# Designing a minibinder for a UspA domain-containing protein

Our target was a UspA domain-containing protein from Dictyostelia.

Target sequence: MKYLIAIDGSDHAHNAFMKAVALYKPGDEIYTLIAIDLVHFMMAAPKLAEETTTLADMKEKMLANGNKLSGQYAELADEHNIAKYKTLLLEGNPRELIVKEVAERKIDILIIGQVGLINNPNISMGSTSTYCIRNCQCDVLLFWSDQTGYETKNATKFSEIE

Starting minibinder, 80 residues: MSSFDEFNKNSTVFKFKFFLKVARRFIKENKGTNSEEIKSLIKELPEKLPSSGDKGDEDVFEEFKELMRKLVELLLEDLQ

Backbone model:
Amino acid sequence: MKYLIAIDGSDHAHNAFMKAVALYKPGDEIYTLIAIDLVHFMMAAPKLAEETTTLADMKEKMLANGNKLSGQYAELADEHNIAKYKTLLLEGNPRELIVKEVAERKIDILIIGQVGLINNPNISMGSTSTYCIRNCQCDVLLFWSDQTGYETKNATKFSEIE
Amino acid sequence: MSSFDEFNKNSTVFKFKFFLKVARRFIKENKGTNSEEIKSLIKELPEKLPSSGDKGDEDVFEEFKELMRKLVELLLEDLQ
């Protein structure tokens, strides 16, 4: 089995990764994809925008953040004995990157984390999730979790990635 | 359109306006290195900004996003 998980530093993305770890069997492969979406950061990351002067400055900071997050997941994969693990740190629109990588790497299962909706009927499925369900040429597992999975030491990265 | 959908589209237009603010600053700070295509596109984008009148036309929002991505691609090429 080849698994793909998009990682954005959120708890729901982390929970999706941990679901792949739970399903993992020897010989399986786990891919994580970290998208550096500069358009998104320019729209939705006011603190990052305030701290940067140029696009080059923003790109450098987001690549540094992406590399740090990549290292955290590589360590986590090692702790769980995931022998075939690879991080894809890519620039671009995450939904288009996911569809492309699923096709090129022949991913079997894309795992998408969902936030618990028990008291929040107005929360819609994210545009990335909807796009991938419609366009990915693989099985899509929507993993629903009521629990936060990743520790608060990643909280500052969540404020830089919305 | 539901009130939830209307809220989401208004929030998106705000984020597009914020993008333009950040983009203009990045272009200004490039000081004479901007291509004519960059200068043309940053002038064009405000004219194509979606409004509340476009609520039922998802293609208008996606077209604007593609122009935003084109602007970022052009700015990244100048970093090469």

Every structure and binding effect described here was computed with a model, and none was measured.

## Where helices 1 and 3 meet the target

In round 1, the binder carried K15->R, F26->A and E66->G, and its predicted binding was far weaker than that of the starting design, our initial reference. The model could not place it reliably. F26, on helix 1, had lain against the target's M42, T53, T54, L55 and M58, a surface alanine is too small to cover. That made it a likely culprit, although R15 and a potentially helix-loosening G66 came with it.

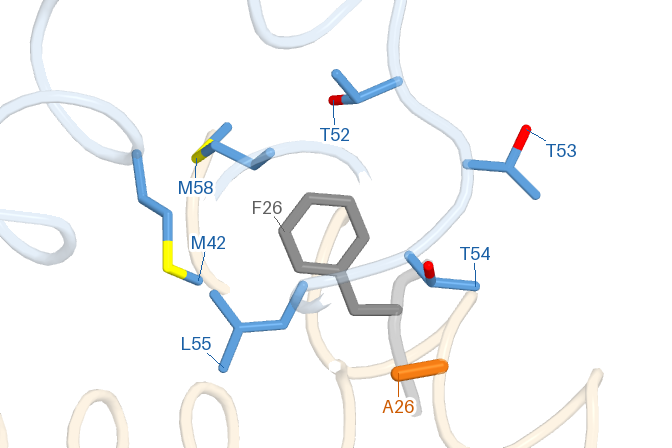
F26->A, laid onto the reference pose, is shown near the target's M42, L55 and M58, with the old side chain gray, the new one orange and target residues blue. Here and below, any dashes link polar atoms that lie close in one sampled model; the description keeps to bonds found in a majority of the models.

When round 2 introduced E29->G, L76->A and L79->F, predicted binding declined sharply, again without a dependable pose. The binder's E29 had touched the target's T53, while on helix 3, L76 had met the target's L38 and L55, and L79 its A56. Shrinking one leucine and enlarging the other may have spoiled that fit.

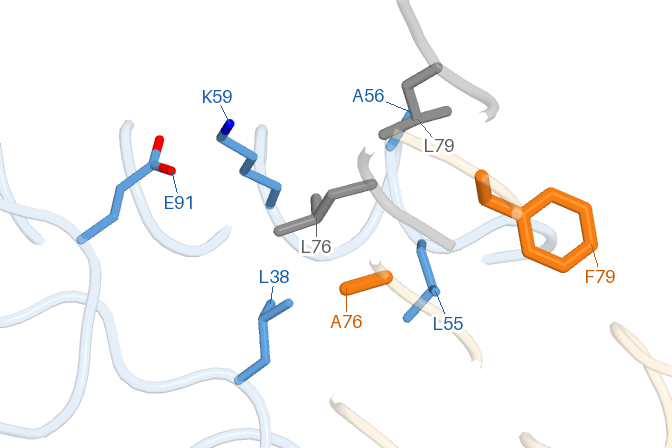
L76->A and L79->F are shown with the target's L38, L55 and A56.

Round 3 brought F19->A, F26->L and L79->E, and the computed effect was strongly unfavorable. No convincing complex emerged. F19, on helix 1, had rested on the target's V39, M42 and M43, so this variant trimmed two aromatic contact residues while putting a charge where leucine had met the target's A56.

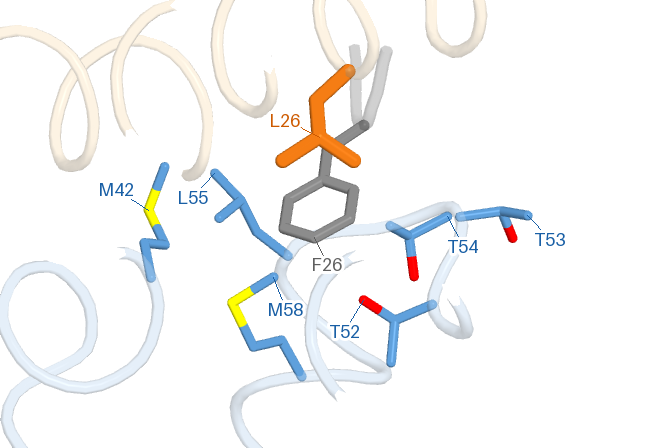
F26->L is shown with the target's M42, L55 and M58.

In round 4, it seemed that F18->M, R69->L and L75->F left predicted affinity far lower. F18 had packed against the target's M42, M43, P46 and A49, R69 had formed a salt bridge with its D37, and L75 had touched its L55. Leucine cannot make that bridge, but with the new pose uncertain, we could not apportion blame.

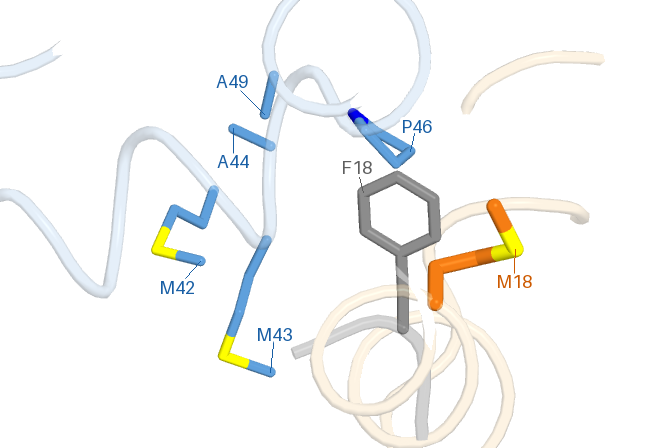
F18->M is shown with the target's M42, M43, P46 and A49.

As for round 5, with F19->A alone, the binder was predicted to bind much worse. Alanine still touched the target's M42 but no longer reached V39 or M43. The binder's F18 also lost the target's M43, and a new contact between its V72 and the target's L55 did not compensate. Here we could reasonably infer that this hydrophobic patch needed the bulk of the ring.

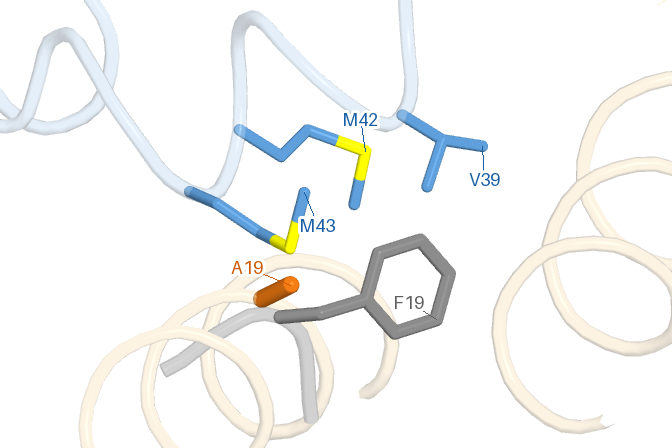
F19->A is shown with the target's V39, M42 and M43.

## Around the target's D37 and V39

Round 6 assessed F4->V, R69->G and V72->L, and modelled binding was far weaker than the reference's, with no trustworthy pose. F4, in a loop, had made no stable contact, so suspicion fell on helix 3. Glycine removed the side chain that paired with the target's D37, and leucine may have crowded the space V72 had filled against the target's L38, V39 and M42.

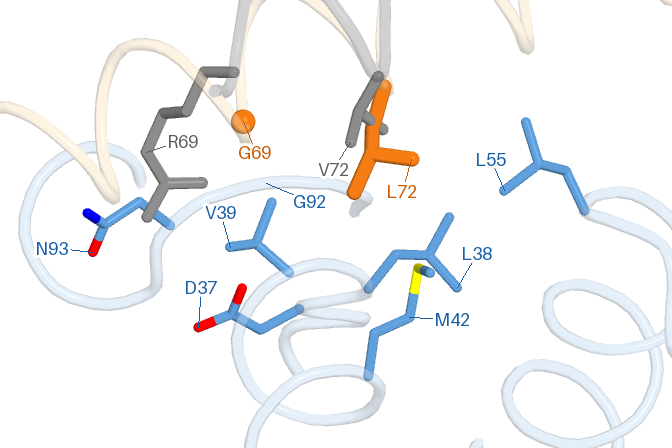
V72->L and R69->G are shown with the target's D37, L38, V39 and M42.

When N8->R, E62->K and R69->N went in for round 7, predicted binding fell steeply and the binder's placement was unresolved. N8 was another loop residue without a lasting contact. On helix 3, however, E62 and R69 had formed salt bridges with the target's R95 and D37, respectively. Neither replacement could keep its bridge, and lysine might have repelled the target's R95.

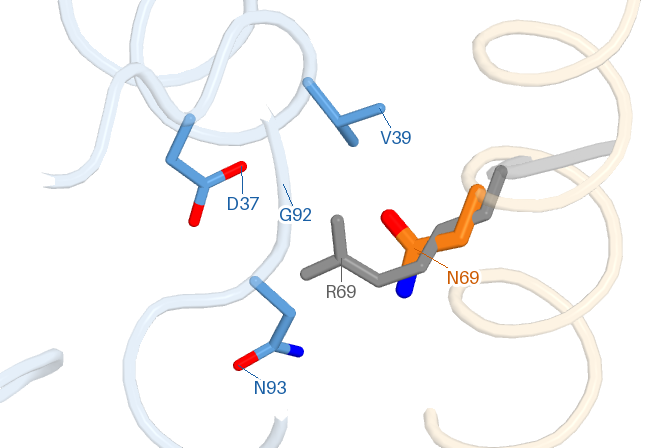
R69->N is shown with the target's D37, V39 and N93.

Round 8 combined F18->N, R69->Y and L75->M, and the predicted effect was favorable, making this the new reference. N18 gave up the ring's contacts with the target's M42, P46 and A49, but hydrogen-bonded to the backbone of M43 and packed against M43 and A45. Y69 traded the salt bridge for a hydrogen bond to the target's D37, while lying against D37, V39 and N93. M75 stayed on the target's L55. Elsewhere, the binder's R25 and L76 picked up the target's E50 and E91, respectively.

So position 69 did not require a positive charge. Tyrosine, like arginine, offers a packing surface with a polar tip, which may suit this spot. Still, no mutation here could claim the gain alone.

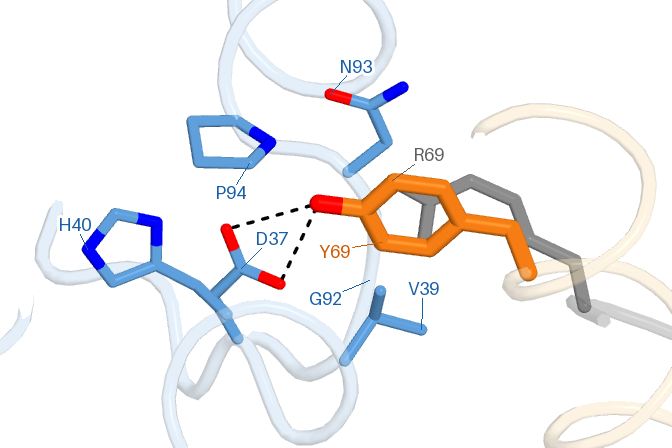
R69->Y is shown with the target's D37, V39 and N93.

## The target's V39 to K59 stretch

In round 9, F19->S, R25->Q and L76->M appeared to leave predicted affinity much lower, and the model found no reliable arrangement. R25, on helix 1, had hydrogen-bonded to the backbone of the target's A49 and T52, and L76 had touched its L38, L55, K59 and E91. Both were altered, but given round 5, a small polar serine in place of F19 was an obvious suspect.

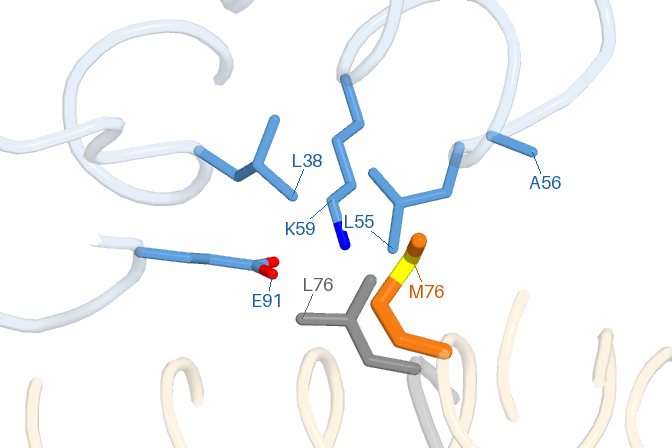
L76->M is shown with the target's L38, L55, K59 and E91.

As for L79->E, alone in round 10, the binder ended up far worse in predicted binding and had no credible pose. The leucine had touched only the target's A56, so its contacts did not explain so large a loss. Perhaps a carboxylate was costly beside that nonpolar surface, or it unsettled the end of helix 3.

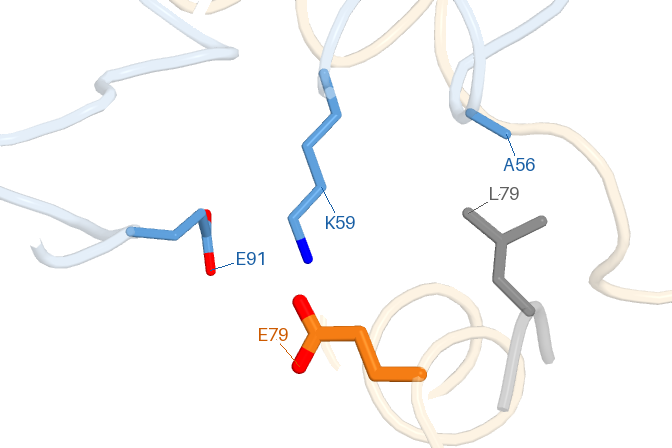
L79->E, laid onto the reference pose, is shown with the target's A56, K59 and E91.

The round 11 variant had N8->D, F19->V and V72->A, and its computed binding was much weaker than the reference's. D8 still made no stable contact. V19 kept only the target's M42, while A72 lost the target's L38 and merely grazed V39 and M42. The binder's N18 also lost its hydrogen bond and packing with the target's M43. New contacts formed around the target's T53, L55 and M58, but apparently could not make up for the thinner hydrophobic center.

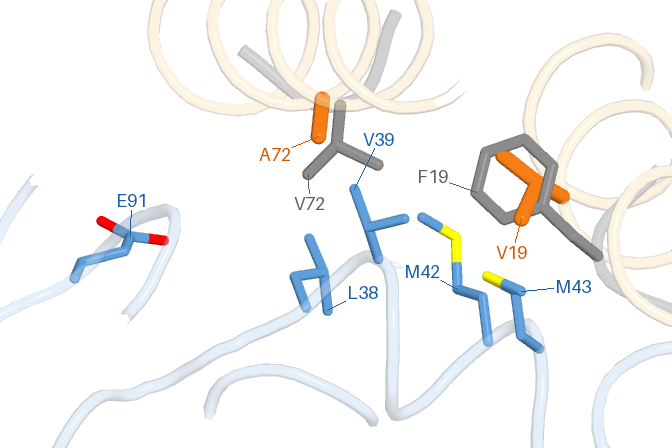
F19->V and V72->A are shown with the target's L38, V39, M42 and M43.

## Beside the target's M43

When K15->Q was introduced in round 12, predicted binding held steady, and we kept the reference. Glutamine touched the target's M43 from helix 1 just as lysine had, suggesting that this contact did not depend on a positive charge.

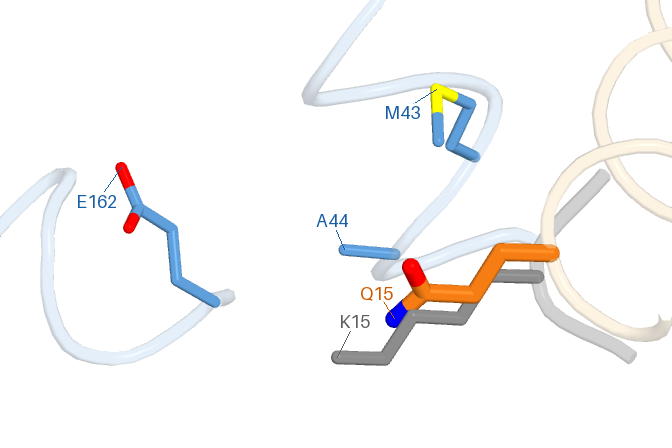
K15->Q is shown with the target's M43, A44 and E162.

Round 13 tried K15->E, and the computed effect was favorable, so this became the reference. Glutamate also packed against the target's M43, with no new partner, and the contacts therefore did not explain the gain. Since neutral glutamine had made little difference, the negative charge itself may have helped, perhaps within the binder's own helix.

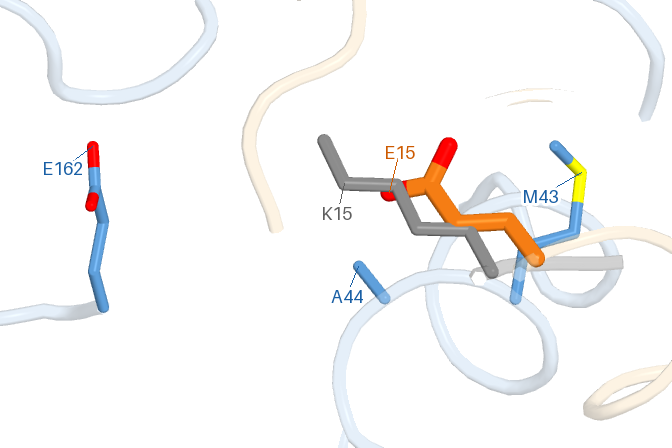
K15->E is shown with the target's M43, A44 and E162.

## Along the target's P46 to M58 segment

In round 14, it seemed that F26->L, L49->V and E66->D left predicted affinity lower. L26 kept the target's M42, T54, L55 and M58 but lost T52 and T53. The binder's loop position 49 had no stable contact either way. On helix 3, E66 had sat near the target's like-charged E96, whereas D66 formed a salt bridge with its R95. The binder's R25 also gained a hydrogen bond to the backbone of the target's T53. The lost aromatic coverage may have outweighed these gains, though we never saw F26->L alone.

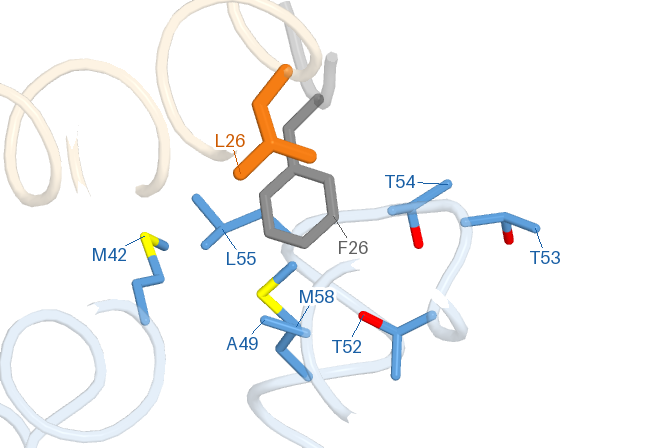
F26->L is shown with the target's M42, T52, T53, L55 and M58.

As for round 15, with V22->I, F26->L and L79->E, the binder was expected to bind far worse and could not be placed with confidence. V22, on helix 1, had met the target's M42 and A49. Because L79->E had caused a large drop by itself, and F26->L again shrank a broad contact, we learned little about isoleucine.

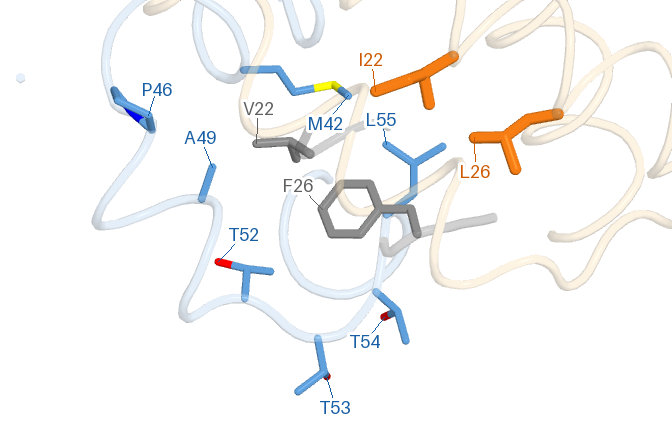
F26->L and V22->I, laid onto the reference pose, are shown with the target's M42, A49, T53 and L55.

Round 16 assessed K21->R, and predicted binding was weaker than the reference's. On helix 1, lysine had made no lasting contact, while arginine formed a salt bridge with the target's E50. But the pose shifted. The binder's V22 gained the target's P46 and E50, its E62 hydrogen-bonded to the target's S127, and its R25 lost the hydrogen bond to the target's A49 backbone. The new bridge may have come at the price of a poorer overall fit.

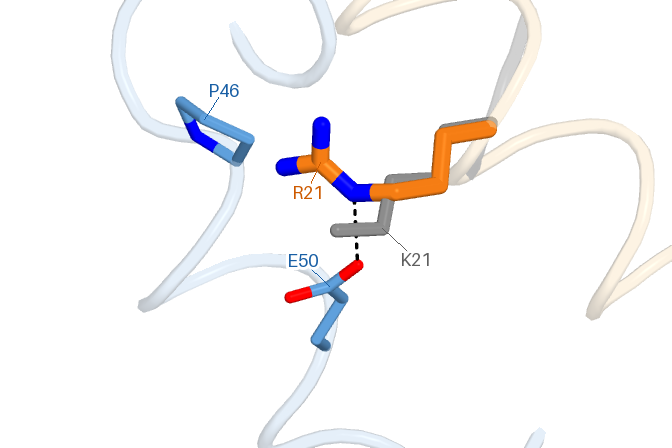
K21->R is shown with the target's P46 and E50.

## What the target wants

The best design was that of round 13, carrying K15->E, F18->N, R69->Y and L75->M. It had a confidently modelled interface and was predicted to bind far better than the starting design.

Final sequence: MSSFDEFNKNSTVFEFKNFLKVARRFIKENKGTNSEEIKSLIKELPEKLPSSGDKGDEDVFEEFKELMYKLVELMLEDLQ

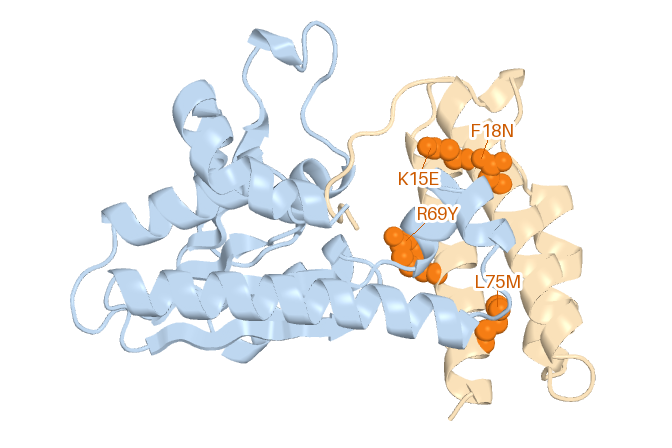
The whole final complex is shown with the target pale blue, the binder pale orange and the side chains that differ from the start as orange spheres.

The predictions favored broad hydrophobic coverage from helices 1 and 3. The clearest cases were the binder's F19, a large ring on the target's V39, M42 and M43, and its L79, a nonpolar side chain by the target's A56. Combined mutations also pointed, less firmly, to keeping the binder's aromatic F26 and aliphatic V72 and L76 against the target's L38 to M58 stretch.

Around that center, the predictions favored glutamate at binder position 15 and, as a set, N18 bonding to the target's M43 backbone, Y69 bonding to its D37, and M75 on its L55. The binder's R25 kept its backbone hydrogen bonds and E62 its bridge to the target's R95, though neither was tested alone.

The predictions argued against small side chains at binder position 19, glutamate at 79 and arginine at 21, and against trusting a new salt bridge that comes with lost packing or a shifted pose.